The target is a DUF4160 domain-containing protein from Sulfobacillus thermosulfidooxidans, possibly just one domain of it. The site is a helical stretch and the loops beside it, and the binder is an antibody Fv.

Target sequence: MPKIAEWGRIRIYMYYPPKEHPPCHIHIKGIGCEVSVDFLGNILKGISICFSTSEWKNVMNWINNHQKELQENCTRAQNHRNLNSIPYP

Starting design: VH: EVKLVESGGGLVQPGGSLRLSCATSGFTSGILMLAWVRQPPGKALEWLAFIIASPNISTTDYSASVKGRFTISRDNSQSILYLQMNTLRAEDSATYYCARDSDNTDAMDYWGQGTLVTVSA VL: QVLMTQTPLSLPVSLGDQASISCRSSQSLLLSGGVTYLEWYLQKPGQSPKLLIYKVSNRASGVPDRFSGSGSGTDFTLKISRVEAEDLGVYYCFQTVTRPPTFGGGTKLEIK

Folding the sequences together gives this model.
């Protein structure tokens, strides 16, 4: 399961097909928590309430800052290539 | 200079609606968090809701006390955030503040002056 | 929901005294990874709240060094080493660790 970013208790993953399917999205994991979001920050599965308000803002900020890298990883995942790690923040 | 200005408070009957505005400078790029906080007369502060926003991202959360009755929205052409308050009750009477964070603190560094909402028959 | 209990509710002081305000959470605010989002705000009479302390112990810009925050887990303290007239008002602790964010009930700092 490719981890593409981490900081604090946040771990971010992007899956390969067949688990990964449109629209492009990421999985945000914390202790006892998982939520999937698209690259606009919309929650696709799960709930974000177990993340602090600052953690959630920092995830949204990271998504906002890394639109190109996230899209490139989604394309790489669809083609079964290694994913790039994306830095924080 | 960052500045927040609330407006739209007033007197309203129970069951009525009111729309508050928060005008904020510097909401043109990047991401920010803005919260609505209220204070009934003589009582403690109560967090109500937040929005995390950029040109492309808009995500909100609400306290249980207002969820389903209050909605945050924004003006796409201006740096104005709205709080639509529906089905108002006497216990919603308060001064309403908007507040925003800064990148440095992850806390509410900037507060407006507040706008008074009175729900009375 | 995390209950934030402040003591005392009212704290009368003489100018120049040390003041100490307690904030206790109903559950631990310690996050794995070490950051505790515990804040202190001062609301002076007739004014909007103002941030004093963020992340337990960091003073916000322009806040004098006579203000200090400390604590961990469930117990947090704001200290004012030498109270001045401009420090009078209501102090609130605030946590954003567990949603929903919650304020304490407030502590009024007032002259004896």
């Amino acid at each position: 399961m490719p981890k593409i970013a981490e900081w604090g208790r946040i771990r971010i993953y992007m899956y390969y097909p067949p688990k990964e399917h449109p629209p492009c999205h990421i999985h945000i994991k914390g202790i006892g928590c998982e939520v999937s979001v698209d690259f606009l920050g919309n929650i696709l599965k799960g709930i974000s309430i177990c993340f602090s308000t600052s953690e959630w803002k920092n995830v949204m900020n990271w998504i906002n800052n890394h639109q190109k890298e996230l899209q490139e990883n989604c394309t790489r995942a669809q083609n079964h290539r290694n994913l790039n790690s994306i830095p924080y923040p | 200079e960052v500045k927040l200005v609330e407006s739209g408070g007033g007197l309203v009957q129970p069951g009525g609606s009111l729309r508050l505005s928060c005008a904020t400078s510097g909401f043109t790029s990047g991401i920010l968090m803005l919260a609505w906080v209220r204070q009934p007369p003589g009582k403690a502060l109560e967090w109500l809701a937040f929005i995390i926003a950029s040109p492309n991202i808009s995500t909100t959360d609400y306290s249980a006390s207002v969820k389903g009755r209050f909605t945050i929205s924004r003006d796409n052409s201006q740096s104005i955030l709205y709080l639509q308050m529906n089905t108002l009750r006497a216990e919603d009477s308060a001064t309403y503040y908007c507040a925003r964070d800064s990148d440095n603190t992850d806390a509410m560094d900037y507060w407006g002056q507040g706008t008074l909402v009175t729900v009375s028959a | 929901q995390v209950l934030m209990t402040q003591t005392p509710l009212s704290l009368p002081v003489s100018l120049g005294d040390q003041a100490s305000i307690s904030c206790r959470s109903s559950q631990s605010l310690l996050l794995s990874g070490g950051v505790t989002y515990l804040e202190w705000y001062l609301q002076k009479p007739g004014q909007s709240p103002k941030l004093l302390i963020y992340k337990v112990s960091n003073r916000a810009s322009g806040v004098p060094d006579r203000f200090s925050g400390s604590g961990s887990g469930t117990d947090f303290t704001l200290k004012i080493s030498r109270v001045e007239a401009e420090d009078l008002g209501v102090y609130y602790c605030f946590q954003t660790v567990t949603r929903p964010p919650t304020f304490g009930g407030g502590t009024k700092l007032e002259i004896k």

All structures and outcomes here are computed predictions, with no experiment behind them. Numbering runs sequentially along each chain and follows no antibody scheme. Antibody residues are labelled heavy-chain or light-chain.

At the start, heavy-chain Ile31, Ile52 and Ile57 surround the target's Met60, and heavy-chain Asp101 forms a salt bridge with target Lys57. Light-chain Arg99 reaches the target loop from Ser48 to Phe51. Each round mutates the best design so far, which I call the reference, and is compared with it.

Round 1 is light-chain Val35Ile, and the modelled interaction is essentially unchanged. Neither side chain makes a lasting target contact from this spot in CDR-L1, so the extra carbon seems to have nothing to act on. The reference keeps valine.

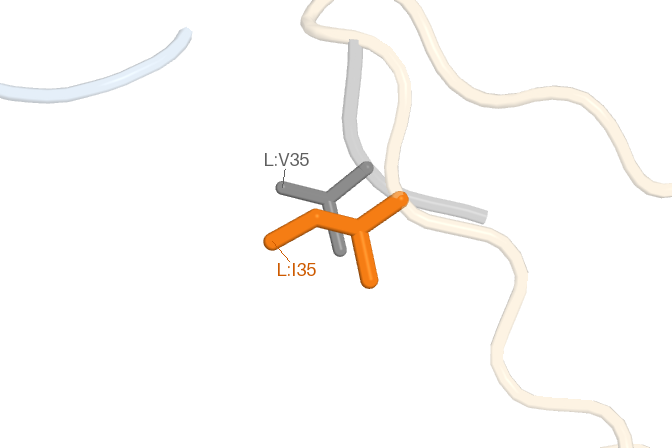
Light-chain Val35Ile, with no target residue near enough to draw; in the close-ups, old side chains are gray, new ones orange and target residues blue. Throughout, dashed lines are the polar contacts of just the one model drawn; the text goes by what most predictions agree on, which may be fewer bonds.

Round 2 tries heavy-chain Gly30His, which is predicted to weaken binding. The CDR-H1 glycine has no stable contact, and histidine only grazes target Asn61 and Asn64. Heavy-chain Asp106 even gains a salt bridge to target Lys57, so the contacts don't explain the loss. The loop may prefer glycine's backbone freedom, and glycine stays.

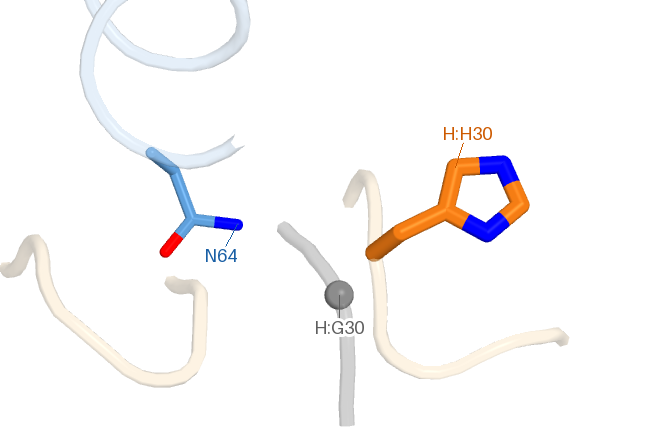
Heavy-chain Gly30His beside target Asn64.

In round 3, heavy-chain Ile57Arg is paired with light-chain Arg99Phe, and the modelled interaction gets much weaker. The variant has no reliable placement on the target. In the reference, the CDR-H2 isoleucine nestles among target Leu40, Met60, Ile63 and Asn64, while the CDR-L3 arginine hydrogen-bonds to target Ser48 and the Phe51 backbone. Putting a charge into that largely hydrophobic patch is a plausible cause, but either mutation could contribute. Both are dropped.

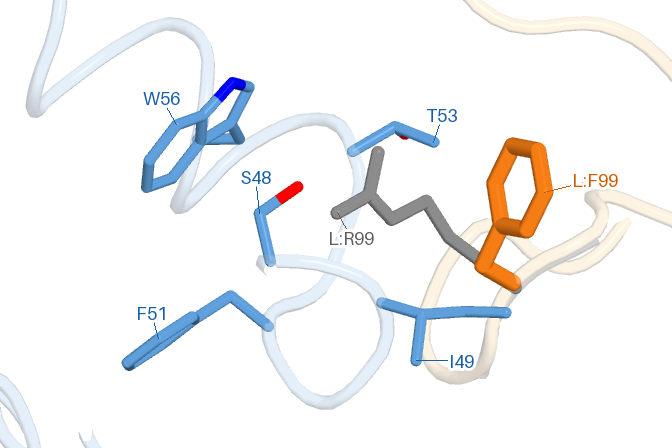
Light-chain Arg99Phe laid onto the reference pose, with target Ser48, Ile49, Phe51, Thr53 and Trp56.

Round 4 combines heavy-chain Phe50Tyr and Asp103Thr. Predicted binding weakens sharply, and the docking becomes too uncertain to read new contacts. Heavy-chain Phe50 in CDR-H2 rests against target Thr53, and Asp103 in CDR-H3 lies just within reach of target Lys57. The added hydroxyl may not fit, or the negative charge may be missed. Neither mutation is kept.

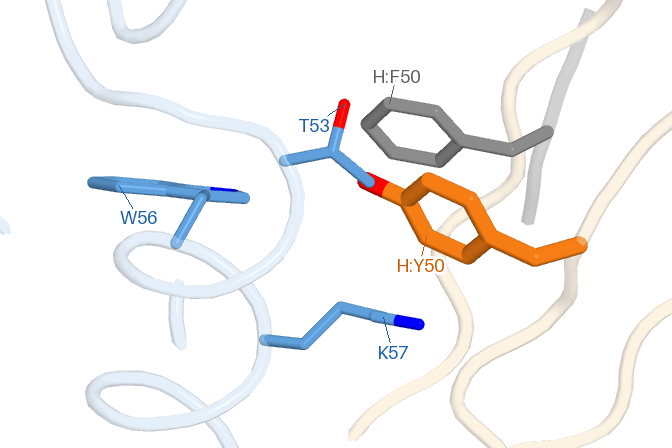
Heavy-chain Phe50Tyr with target Thr53, Trp56 and Lys57.

Round 5 brings heavy-chain Asn56Arg and light-chain Arg99Ile, and the modelled interaction gets stronger. In CDR-H2, asparagine only brushes target Leu40, whereas the longer arginine lies against target Gln67. Light-chain Ile99 gives up arginine's side-chain hydrogen bonds, but pairs backbone to backbone with target Phe51 and fits against Ser52, Thr53 and Trp56.

Other residues join in. Heavy-chain Phe50 meets target Trp56, heavy-chain Thr59 hydrogen-bonds to the target Gly41 backbone, and light-chain Val97 makes a backbone bond with target Ser52. My reading is that a compact hydrophobic residue lets CDR-L3 settle closer, though the credit belongs to the pair. This becomes the reference.

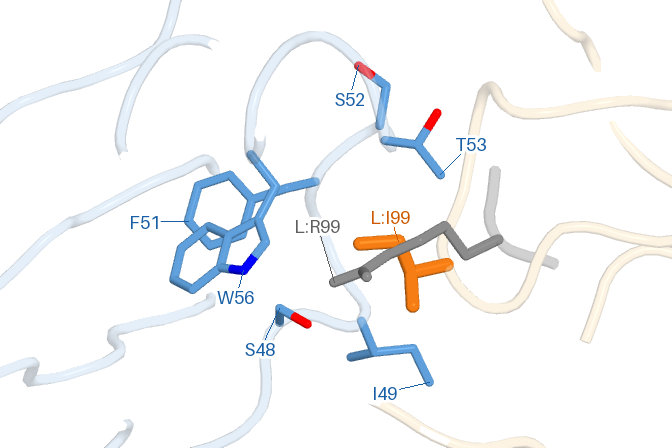
Light-chain Arg99Ile with target Ser48, Ile49, Phe51, Ser52, Thr53 and Trp56.

With heavy-chain Ile57His and light-chain Ser32Asn in round 6, the modelled interaction gets far weaker. No trustworthy binding geometry emerges. The CDR-L1 serine has only a glancing contact with target Arg9, so I suspect the other mutation more, since it puts a polar ring where isoleucine meets target Leu40, Met60 and Ile63. The reference stands.

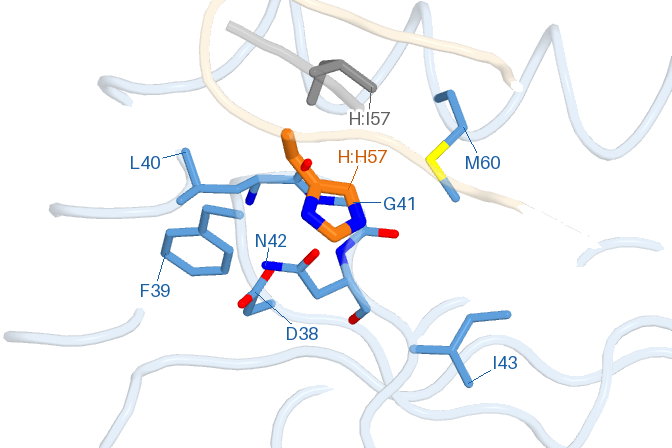
Heavy-chain Ile57His laid onto the reference pose, with target residues Asp38 to Ile43 and Met60.

Round 7, light-chain Thr98Lys, leaves predicted binding about level. The CDR-L3 threonine skims target Ile49, Phe51 and Ser52, and lysine skims the latter two, while light-chain Ile99 picks up target Ile49. This side chain is probably exposed enough to tolerate a charge without profiting from it. Threonine is retained.

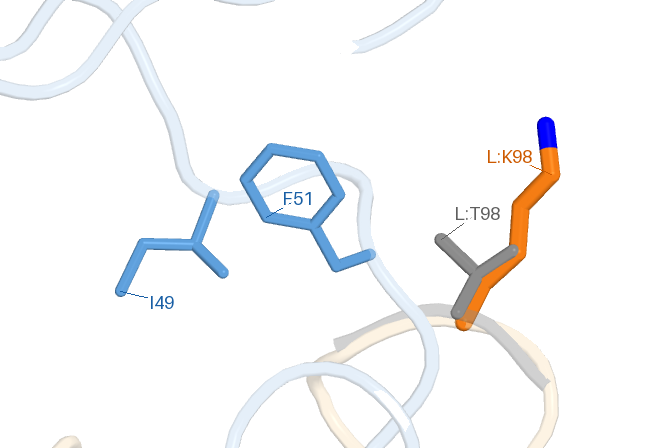
Light-chain Thr98Lys near target Ile49 and Phe51.

Round 8 makes heavy-chain Ser54Asn and Ile57Leu, which together are predicted to weaken binding greatly. Asparagine preserves serine's hydrogen bond to target Asn64. Leucine still meets target Leu40, Met60 and Asn64 but loses Ile63. Heavy-chain Thr59 gains contact with target Trp56, and light-chain Ile99 with target Ile49, so the contacts hardly account for a drop this large. Isoleucine's exact shape may matter, or asparagine may crowd CDR-H2. Both are discarded.

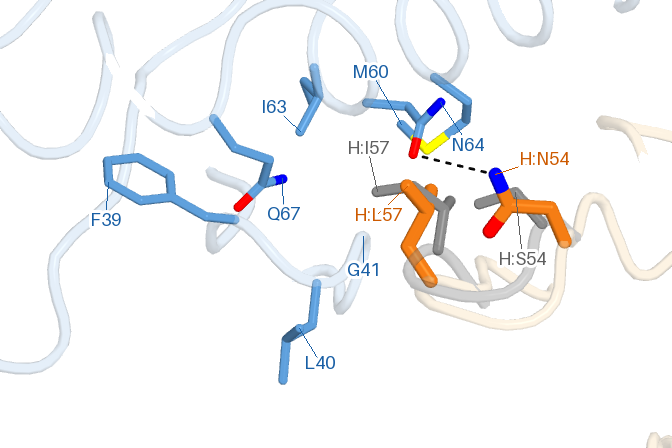
Heavy-chain Ile57Leu and Ser54Asn with target Leu40, Met60, Ile63, Asn64 and their neighbours.

For round 9 the mutations are heavy-chain Leu32Val and Met33Leu, and they are predicted to strengthen binding. Valine, like the leucine it replaces, only grazes target Lys57. At the next position, leucine touches target Thr53 and Lys57 more lightly than methionine does. No new contact explains the gain, although shorter side chains might let CDR-H1 sit more comfortably. Both go into the new reference.

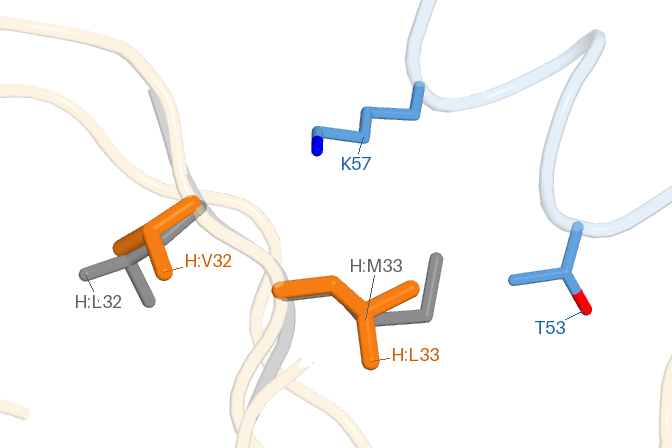
Heavy-chain Met33Leu and Leu32Val with target Thr53 and Lys57.

Round 10 introduces heavy-chain Ile57Phe and light-chain Ile99Tyr. The modelled interaction gets much weaker, and the antibody's position on the target is left unresolved. The reference isoleucines fit against target Leu40, Met60 and Ile63 on the heavy-chain side and Ser52, Thr53 and Trp56 on the light-chain side. Either surface may be unable to accommodate an aromatic ring, so hydrophobicity alone may not be enough. Both isoleucines remain.

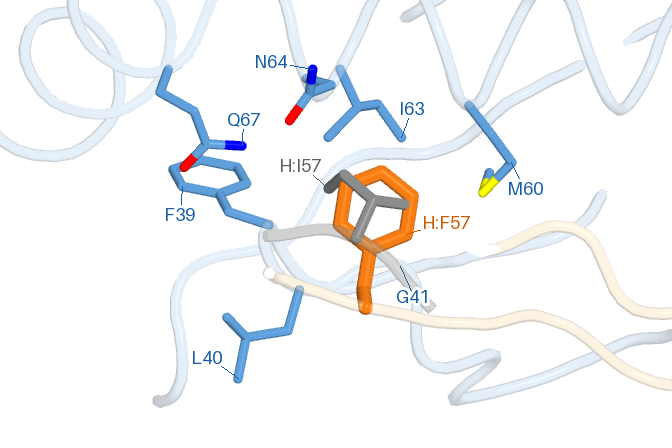
Heavy-chain Ile57Phe with target Leu40, Met60, Ile63, Asn64 and nearby residues.

In round 11, heavy-chain Arg56Asn and light-chain Ser32Ile weaken predicted binding. The restored asparagine loses target Gln67 and makes only faint contact with Phe39, Leu40 and Asn64. The light-chain isoleucine leans on the target's Ile31, which serine merely brushes. This fits the idea that arginine's reach is useful, but the light-chain mutation prevents a clean test. The reference is unchanged.

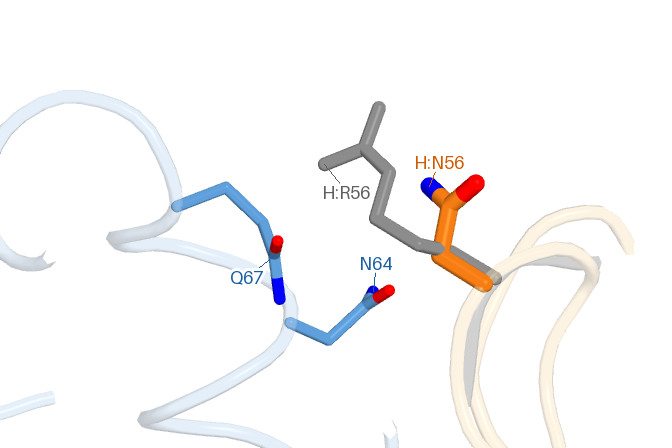
Heavy-chain Arg56Asn with target Asn64 and Gln67.

Round 12 is light-chain Val97Ser, and the modelled interaction gets stronger. Both residues make the same backbone hydrogen bond to target Ser52, so the contacts offer no direct explanation. A small polar side chain may suit this part of CDR-L3 better than a branched hydrophobic one. Serine joins the reference.

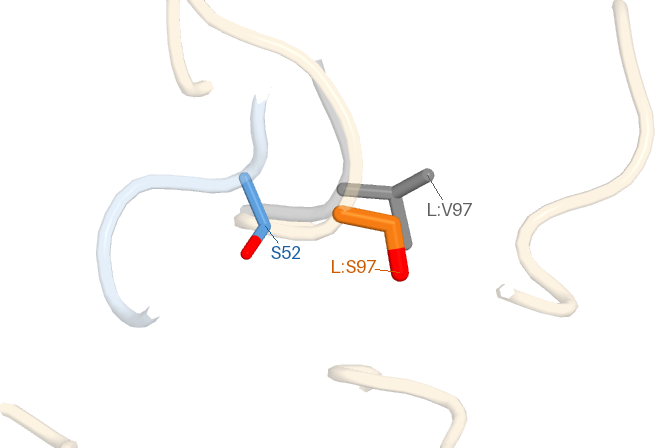
Light-chain Val97Ser beside target Ser52.

Light-chain Ser97Phe and Ile99Met make up round 13 and are predicted to weaken binding. Phenylalanine keeps the backbone bond to target Ser52. Methionine, however, shifts to target Ser48, giving up the Phe51 backbone bond and the snug contact with Phe51, Ser52, Thr53 and Trp56. New contacts from heavy-chain Asp61 to target Ser48, light-chain Leu31 to target Arg9 and light-chain Thr98 to target Ile49 apparently don't compensate. Neither mutation goes forward.

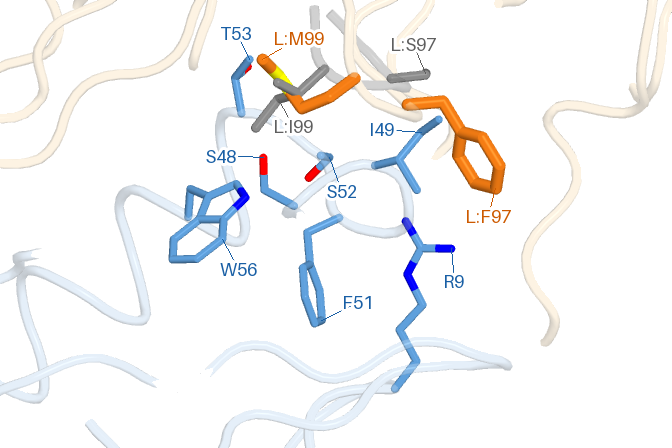
Light-chain Ile99Met and Ser97Phe with target Arg9, Ser48, Ile49, Phe51, Ser52, Thr53 and Trp56.

Round 14 tests light-chain Ser32Thr with Thr96Val, and the modelled interaction gets far weaker. The new CDR-L1 threonine makes fuller contact with target Arg9, and the CDR-L3 valine keeps the backbone bond and close fit with target Thr53. Nothing there explains the loss. Valine resembles threonine in shape but lacks its hydroxyl, which might support the antibody's own loop. The reference holds.

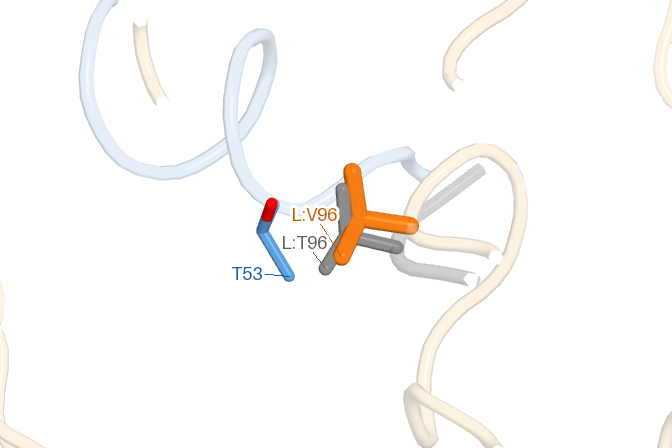
Light-chain Thr96Val against target Thr53.

In round 15, heavy-chain Asp101Gly comes with light-chain Ile99Met, and predicted binding gets weaker. Glycine removes a CDR-H3 salt bridge to target Lys57. Heavy-chain Asp103, which bridges to that lysine in the reference, lets go too, while heavy-chain Asp106 steps in and also contacts target Ser54.

Methionine keeps target Phe51 and Trp56 this time and adds Ser48 and Ile49, but loses Ser52 and Thr53. Heavy-chain Phe50 also parts from target Trp56. Either the disturbed charge pairing or the shifted fit could be responsible, and both mutations are set aside.

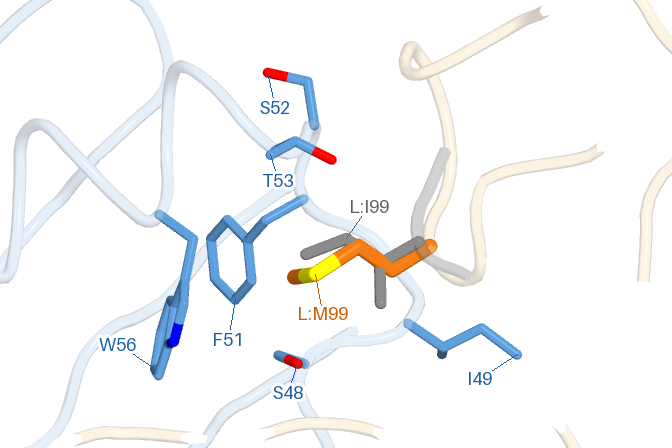
Light-chain Ile99Met with target Ser48, Ile49, Phe51, Ser52, Thr53 and Trp56.

Round 16 pairs heavy-chain Ile31Trp with light-chain Tyr37Thr, for a large predicted weakening of binding. In CDR-H1, tryptophan keeps target Met60, hydrogen-bonds to Asn61 and reaches Asn64, but loses Lys57. Heavy-chain Ser54 also loses its bond to target Asn64, perhaps crowded out by the ring. In CDR-L1, tyrosine lies against target Ser52 and Ser54 and hydrogen-bonds to the latter, whereas threonine scarcely reaches Ser52. Both mutations could hurt, and neither is adopted.

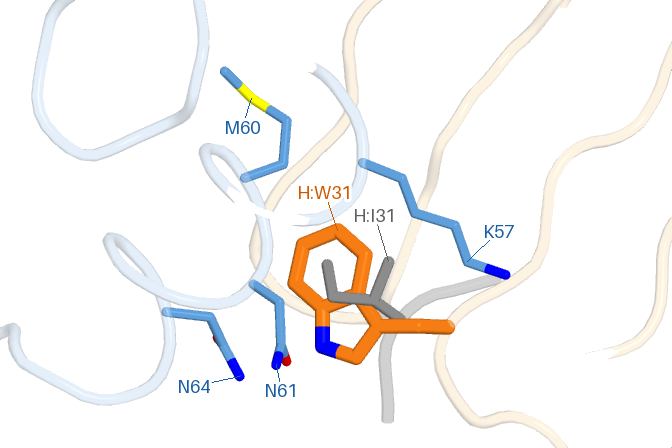
Heavy-chain Ile31Trp with target Lys57, Met60, Asn61 and Asn64.

The best design is the one from round 12, carrying heavy-chain Leu32Val, Met33Leu and Asn56Arg with light-chain Val97Ser and Arg99Ile. Its modelled interaction is much stronger than the starting design's, and its interface is predicted with confidence.

Final design: VH: EVKLVESGGGLVQPGGSLRLSCATSGFTSGIVLLAWVRQPPGKALEWLAFIIASPRISTTDYSASVKGRFTISRDNSQSILYLQMNTLRAEDSATYYCARDSDNTDAMDYWGQGTLVTVSA VL: QVLMTQTPLSLPVSLGDQASISCRSSQSLLLSGGVTYLEWYLQKPGQSPKLLIYKVSNRASGVPDRFSGSGSGTDFTLKISRVEAEDLGVYYCFQTSTIPPTFGGGTKLEIK

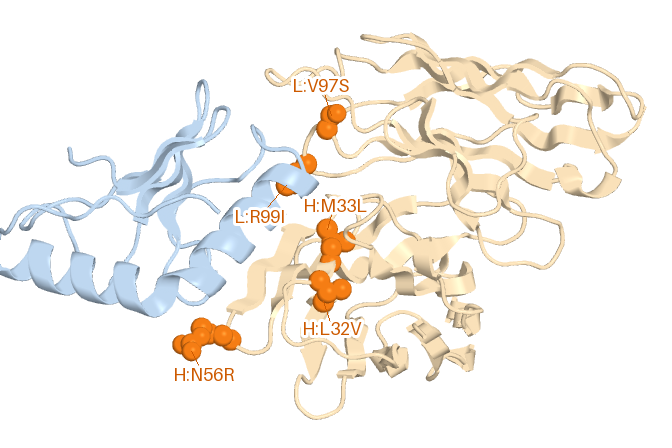
The whole final complex, with the target pale blue, the antibody pale orange and side chains that differ from the start as orange spheres.

For this target, the predictions favor compact, branched hydrophobic side chains at the core of the interface. Heavy-chain Ile31, Ile52 and Ile57 cover target Met60, with Ile57 also reaching Leu40 and Ile63. Light-chain Ile99 and heavy-chain Phe50 cover target Thr53 and Trp56. Light-chain Thr96, Ser97 and Ile99 lay the CDR-L3 backbone along target Phe51 to Thr53, and serine is favored over valine at light-chain position 97.

Around that core, the favored design has heavy-chain Asp101 and Asp103 for target Lys57, heavy-chain Ser54 for target Asn64, the long heavy-chain Arg56 for target Gln67, and light-chain Tyr37 for target Ser52 and Ser54. Heavy-chain positions 32 and 33 do better as a valine and leucine pair.

The predictions argue against histidine at heavy-chain position 30, any tested replacement of heavy-chain Ile57, and aromatics or methionine at light-chain position 99. They also discourage changing light-chain Ser32 or Thr96, shortening light-chain Tyr37, enlarging heavy-chain Ile31 or Phe50, and removing the acids that face target Lys57. Apart from the histidine at position 30, these warnings all come from paired mutations, so they identify suspects without proving any one of them responsible.